The surface this nanobody covers on a Pseudomonas histidine-containing phosphotransfer (HPt) domain protein is mostly helical, with a run of glutamates, a patch of leucine, alanine and proline, and the N-terminal loop.

Target: MSGLKLIDEAVLERLAAETSNAMLERMINMFVLEAQRRMDAMLGKLAEMDCHGVEDEAHTLKSNAATFGANQLSALARELELACKRLDKERVAQLLPETEETLQETLAVYRQRFNIKQSA

Starting nanobody: QVQLVESGGGLVQAGGSLRLSCAASGFTISNRYMWWYRQAPGKEREWVAAIGRDGSIIWYADSVKGRFTISRDNAKNTVYLQMNSLKPEDTAVYYCNVRLPISGYTAERYWGQGTQVTVSA

A model of the two together, with the target as the first chain:
Amino acid sequence: MSGLKLIDEAVLERLAAETSNAMLERMINMFVLEAQRRMDAMLGKLAEMDCHGVEDEAHTLKSNAATFGANQLSALARELELACKRLDKERVAQLLPETEETLQETLAVYRQRFNIKQSA
Amino acid sequence: QVQLVESGGGLVQAGGSLRLSCAASGFTISNRYMWWYRQAPGKEREWVAAIGRDGSIIWYADSVKGRFTISRDNAKNTVYLQMNSLKPEDTAVYYCNVRLPISGYTAERYWGQGTQVTVSA
Repeated sequence: MSGLKLIDEAVLERLAAETSNAMLERMINMFVLEAQRRMDAMLGKLAEMDCHGVEDEAHTLKSNAATFGANQLSALARELELACKRLDKERVAQLLPETEETLQETLAVYRQRFNIKQSA
Repeated sequence: QVQLVESGGGLVQAGGSLRLSCAASGFTISNRYMWWYRQAPGKEREWVAAIGRDGSIIWYADSVKGRFTISRDNAKNTVYLQMNSLKPEDTAVYYCNVRLPISGYTAERYWGQGTQVTVSA
């Protein structure tokens, strides 16, 4: 876990090469906004005891994070998704704080690298 | 240097209470999740509680819900664990920890040295 990078630069380089630097910046900006929104949704849905809702958000976050090279965040989201599928509520409660902290660290790197406005 | 120092452990009878403190130095706990874990002899370290950045989100392991309360005082750079209705099963070394970014694309988890809690029957 601690050996994984927050962001895989090779993934970002490939995306820029396949599109453009400008397009990558736009995609990262949208990813940053959506990832924060999904994290907030997961926290709210767990407070409502909605494990299925948390599972859905975690599933999407897993895929989106992997797409943009956020491998550590993607791995945590995968663990969240699996815990939700097992209805393991205590594991979900354990994983959510870790995922949120990793998300904030990850988004901070993207914001610095791509000069992105902080989310409200 | 990042450092976490737990204190407040001790020997207490079942049904008693203890308040643990985790004093942080080398960083500001503001805008950080803080965690408590514990490790009983011969067992793996287990999660106990987590508290969010502004204290609005708080999580507990099922085994301690209703008995333990985590809190934070950002002005004192300290996190607390109030432990009530203690049981012999709560006997463990209690650790706090934090996850901090370091330069580049990595983050590390920092642990305190722990404080011993012993609950007698």

All structures and binding effects here are computed, not measured in a laboratory. Numbering is sequential along each chain rather than by an antibody scheme, and every substitution is made in the incumbent, the best binder so far.

At the start, the binder's Tyr33, Trp35, Trp47 and Trp59 cover the target helix around Pro97. Binder Arg53, Arg99 and Arg109 pair with its glutamates, and CDR3 reaches target Leu6.

The first candidate takes CDR1 Tyr33 to Phe, and the predicted effect is strongly negative. The tyrosine lies against target Pro97, Glu100 and Glu101, with its backbone hydrogen-bonded to Glu101; the variant cannot be placed reliably. Only a hydroxyl is removed, and these contacts do not explain so large a loss.

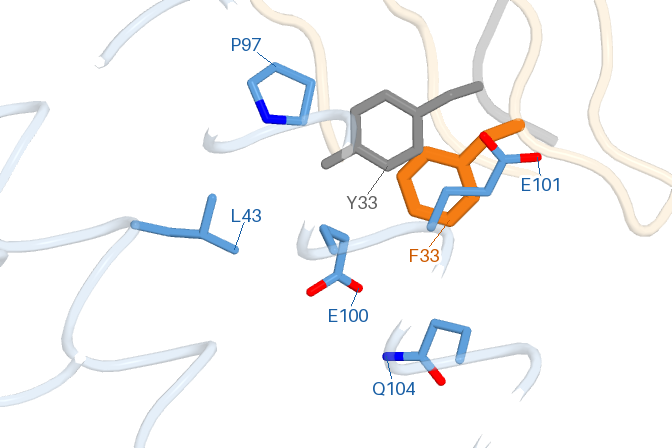
Tyr33 to Phe, with the old side chain gray, the new one orange, and target residues including Pro97, Glu100 and Glu101 blue. The close-ups each come from a single predicted structure, whose polar contacts are dashed; a bond that most other predictions lack is treated as absent in the text.

Arg99 to Thr, in CDR3, is predicted to be damaging. The arginine hydrogen-bonds to target Gln72, rests against Glu101 and Glu105, and forms a salt bridge with Glu105. With threonine, the binder docks differently and the new residue meets target Thr67. A short, neutral side chain probably cannot reach the original partners.

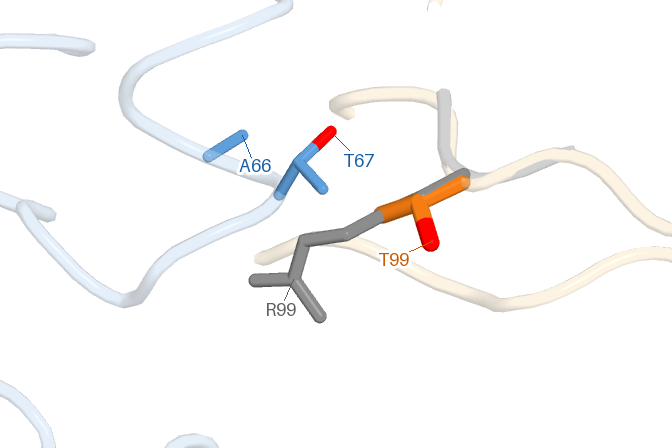
Arg99 to Thr near target Ala66 and Thr67, with the old binder superimposed on the new pose.

For Arg99 to Ser, the predicted effect is strongly negative. No dependable binding arrangement emerges. Serine can form hydrogen bonds, but presumably lacks the length and charge to engage target Gln72 and Glu105.

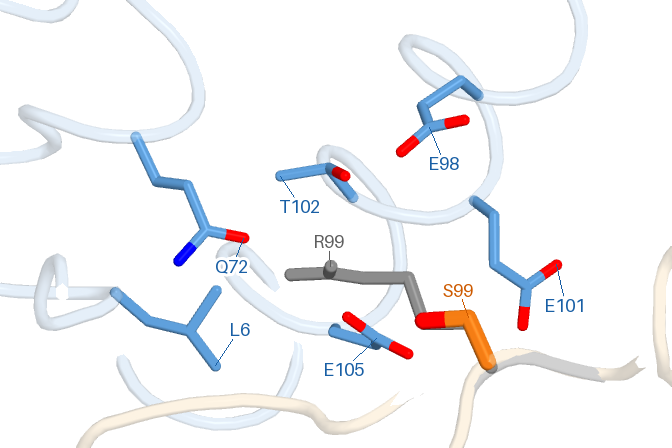
Arg99 to Ser, overlaid on the earlier pose near target Gln72, Glu101 and Glu105.

Arg99 to Asp is predicted to be severely damaging. Again the binder has no reliable placement. In the original arrangement, a carboxylate would replace the positive charge near target Glu101 and Glu105, plausibly turning attraction into repulsion.

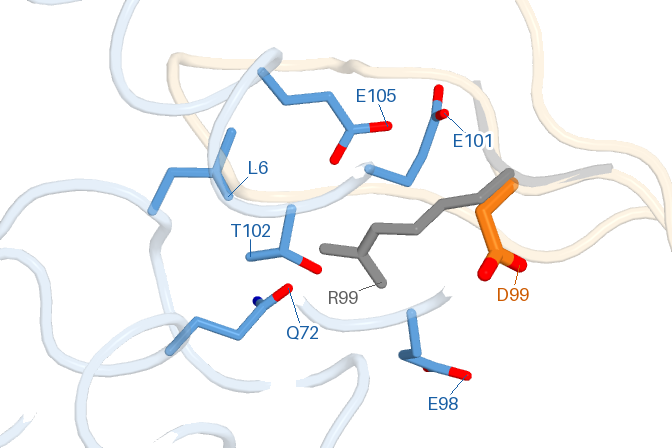
Arg99 to Asp, overlaid on the earlier pose near target Gln72, Glu101 and Glu105.

In CDR1, Trp35 to Met has a large negative predicted effect. The indole spans target Pro97, Glu98 and Glu101, whereas methionine yields no trustworthy complex. A narrow, flexible chain may be a poor substitute for that broad face. The starting design remains the incumbent.

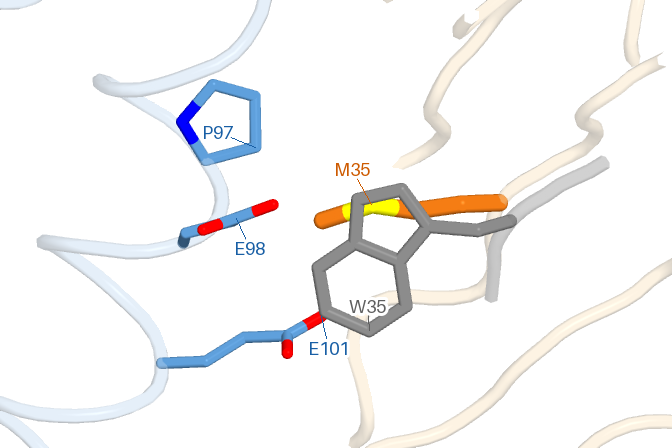
Trp35 to Met beside target Pro97, Glu98 and Glu101.

Thr106 to Tyr, in CDR3, is predicted to be advantageous. Threonine has no persistent partner, while tyrosine lies along target Gly3, Leu4 and Lys5. The larger side chain appears to close a gap to the N-terminal loop, and this candidate becomes the incumbent.

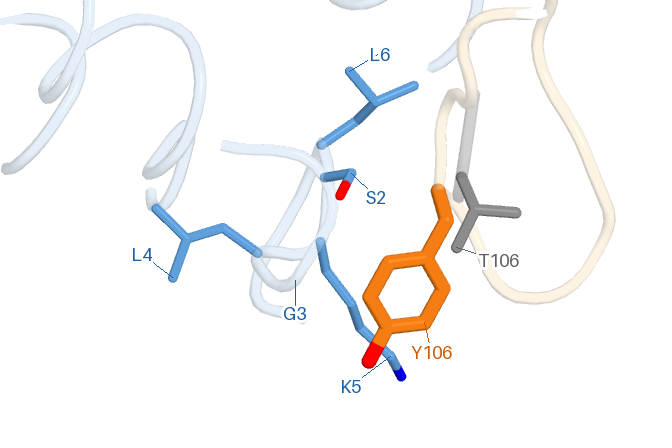
Thr106 to Tyr beside target Gly3, Leu4 and Lys5.

On this background, Tyr33 to Phe is predicted to be highly damaging. The tyrosine's contacts with target Pro97, Glu100 and Glu101 give way to an uncertain placement. The added CDR3 packing evidently does not make the hydroxyl dispensable.

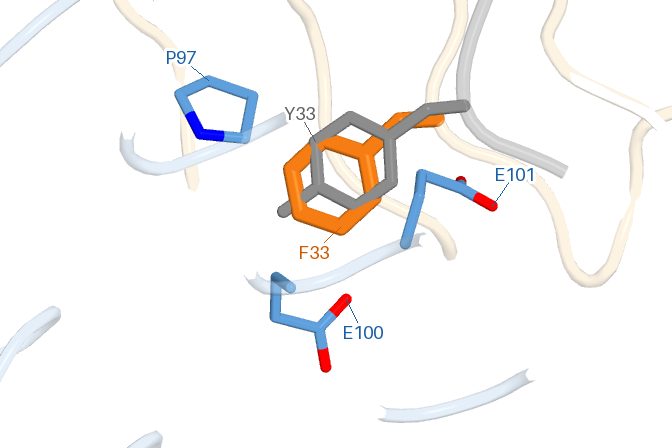
Tyr33 to Phe with target Pro97, Glu100 and Glu101.

Taking CDR3 Tyr105 to Asp gives a strongly negative predicted effect. The tyrosine contacts target Glu9 and Val109, hydrogen-bonds to Glu9, and pairs backbone to backbone with Leu6. Aspartate keeps the backbone bond and gains a salt bridge to target Arg113, but sits close to the like charge of Glu9. Elsewhere, binder Glu108 picks up target Ser2, while binder Arg53 loses its bridge to target Glu101 and binder Arg99 its packing against target Glu105. Repulsion and these losses probably outweigh the gains.

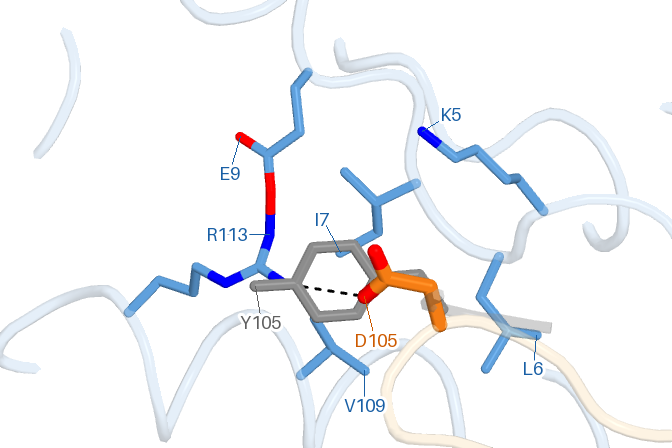
Tyr105 to Asp among target Leu6, Glu9, Val109 and Arg113.

Leu100 to Val, also in CDR3, is predicted to be severely damaging. Leucine only grazes target Glu105 and valine makes no lasting contact, so direct interactions explain little. Binder Trp35 and Arg109 gain polar links to target Glu101 as binder Tyr33 and Arg53 lose theirs, and binder Ala50 leaves target Pro97. The leucine may support the loop's shape.

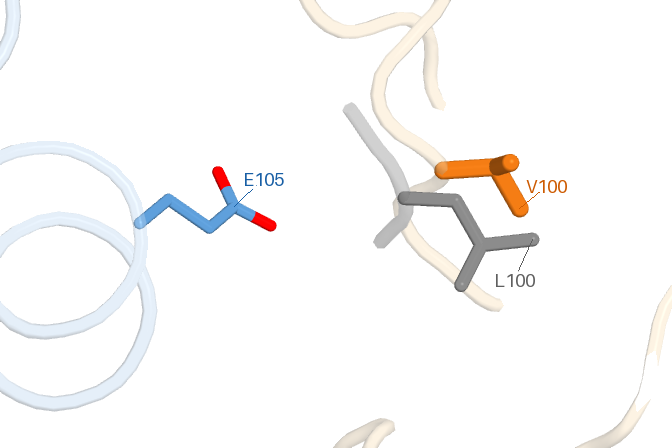
Leu100 to Val near target Glu105.

With Tyr105 to Asn, the predicted effect is positive. Asparagine gives up target Glu9 and Val109 but preserves the backbone pairing with Leu6, and it both touches Ile7 and hydrogen-bonds to that residue's backbone. The ring is therefore apparently unnecessary, and the contrast with the similarly sized aspartate suggests that a neutral amide suits this spot. The new incumbent carries Asn105 and Tyr106.

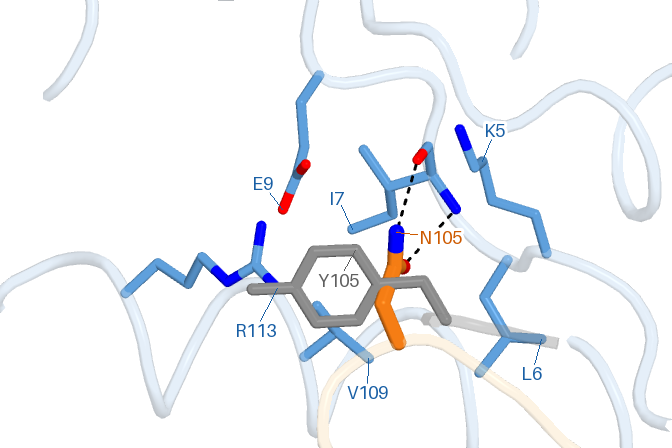
Tyr105 to Asn among target Leu6, Ile7, Glu9 and Val109.

Made in this incumbent, Tyr33 to Phe has a strongly negative predicted effect. Here the phenyl ring still covers target Pro97, Glu100 and Glu101, but two hydrogen bonds disappear: one that the tyrosine now makes to Glu100, and its backbone bond to Glu101. Binder Ala107 also loses its packing against target Leu6. The hydroxyl seems to help seat CDR1 on the acidic helix.

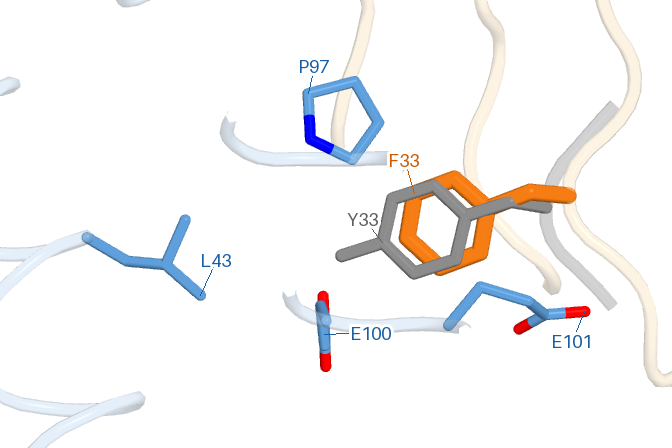
Tyr33 to Phe with target Leu43, Pro97, Glu100 and Glu101.

Ile57 to Arg, in CDR2, is predicted to be advantageous and is carried forward. Isoleucine merely brushes target Leu43, whereas arginine settles against it. Binder Trp59 gains contact with target Leu46, although binder Arg99 no longer rests on target Glu101. No new salt bridge appears, so any benefit may come from the long side chain's packing.

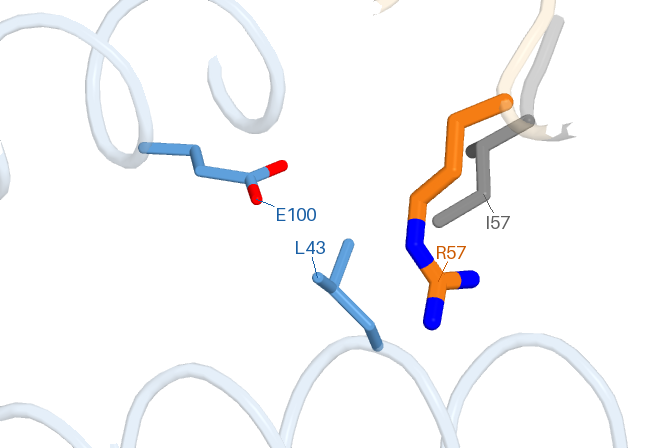
Ile57 to Arg near target Leu43 and Glu100.

Changing CDR3 Ala107 to Tyr is predicted to be highly damaging. Alanine skims target Leu4, Leu6 and Glu105; tyrosine presses against the latter two. Binder Trp35 and Arg99 gain interactions with target Glu101, but binder Tyr33 loses its backbone bond there and its contact with target Pro97. Binder Trp59 trades target Leu43 for Glu100. The extra bulk probably pushes the central aromatics out of register.

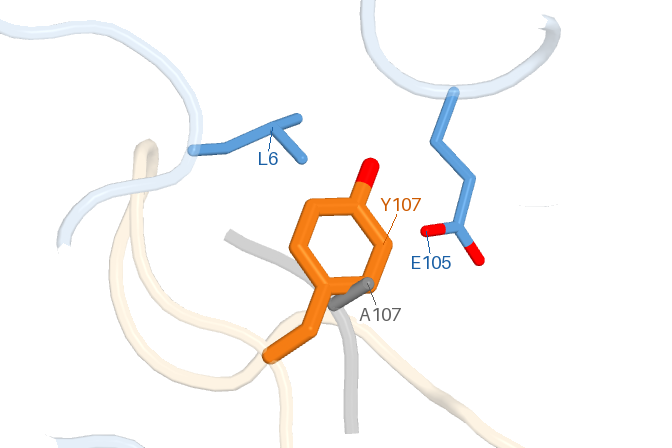
Ala107 to Tyr beside target Leu6 and Glu105.

Tyr106 to Val is predicted to be tolerated, with essentially no change. The ring's contacts, now with target Met1, Leu4 and Lys5, give way to a glancing touch on Leu6, while binder Ala107 gains packing against target Glu105. That may compensate, but valine is about the size of the original threonine, so reach alone cannot explain tyrosine's earlier gain. The incumbent keeps Tyr106.

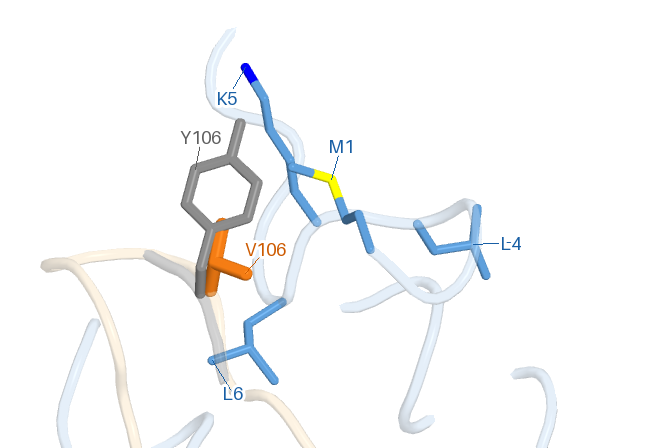
Tyr106 to Val with target Met1, Leu4, Lys5 and Leu6.

For Arg57 to Glu, the predicted effect is roughly neutral. Contact with target Leu43 is lost and glutamate finds no stable partner, while binder Arg99 returns to target Glu101. Neither positive charge nor that packing seems essential here, which leaves arginine's advantage over isoleucine only partly explained. Arg57 stays.

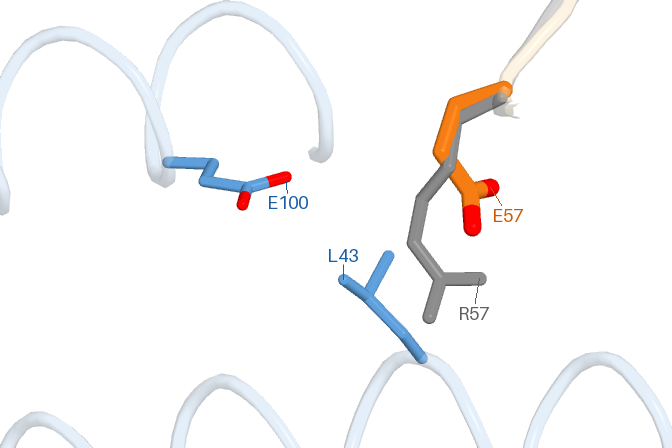
Arg57 to Glu near target Leu43 and Glu100.

Trp35 to Phe is predicted to be severely damaging. Phenylalanine still meets target Pro97, Glu98 and Glu101, but cannot donate the indole's hydrogen bond to Glu98. Binder Tyr33 loses its backbone bond to target Glu101, and binder Trp59 leaves target Leu46 and Leu96. New glutamate contacts from binder Arg32, Arg99 and Arg109 do not make up for this. Together with methionine, the result suggests that both the indole's size and its NH matter.

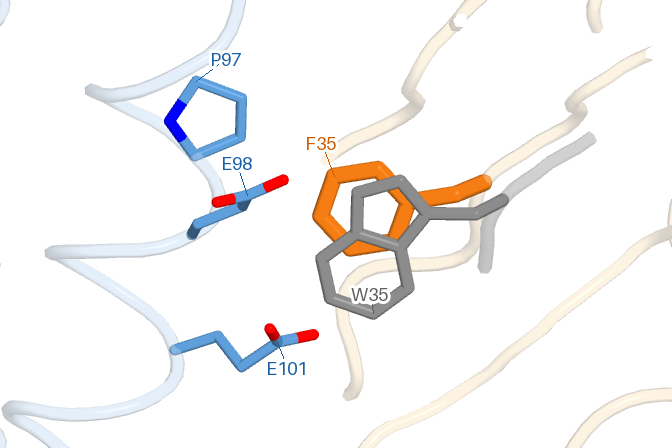
Trp35 to Phe beside target Pro97, Glu98 and Glu101.

The best design overall combines Ile57 to Arg, Tyr105 to Asn and Thr106 to Tyr. Their joint predicted effect relative to the start is strongly positive, and the interface is modelled with confidence.

Final nanobody: QVQLVESGGGLVQAGGSLRLSCAASGFTISNRYMWWYRQAPGKEREWVAAIGRDGSRIWYADSVKGRFTISRDNAKNTVYLQMNSLKPEDTAVYYCNVRLPISGNYAERYWGQGTQVTVSA

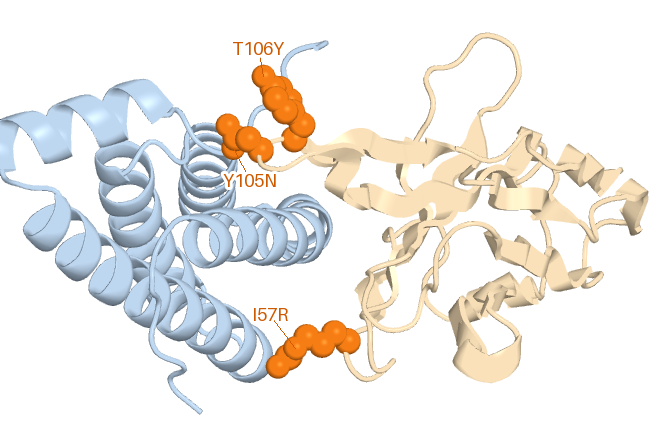
The final complex, with the target pale blue, the binder pale orange, and side chains that differ from the start as orange spheres.

Against this target, the predictions favor aromatics that can also donate hydrogen bonds: binder Tyr33 and Trp35, covering target Pro97 and engaging Glu100 and Glu98 respectively. They also favor the long, positive binder Arg99 for target Gln72 and Glu105. Binder Trp47 and Trp59 supply further packing, and Arg53 and Arg109 salt bridges, though none of these is varied. Along the target's N-terminal loop, the preference is for a neutral amide at binder position 105, with leucine kept at 100 and a small residue at 107. Binder positions 57 and 106 are more permissive, accepting Arg or Glu and Tyr or Val respectively. The models argue against stripping polar groups from the binder's central rings, shortening its Arg99 or Leu100, putting an acid beside target Glu9, or adding bulk that gains local contact at the expense of the core.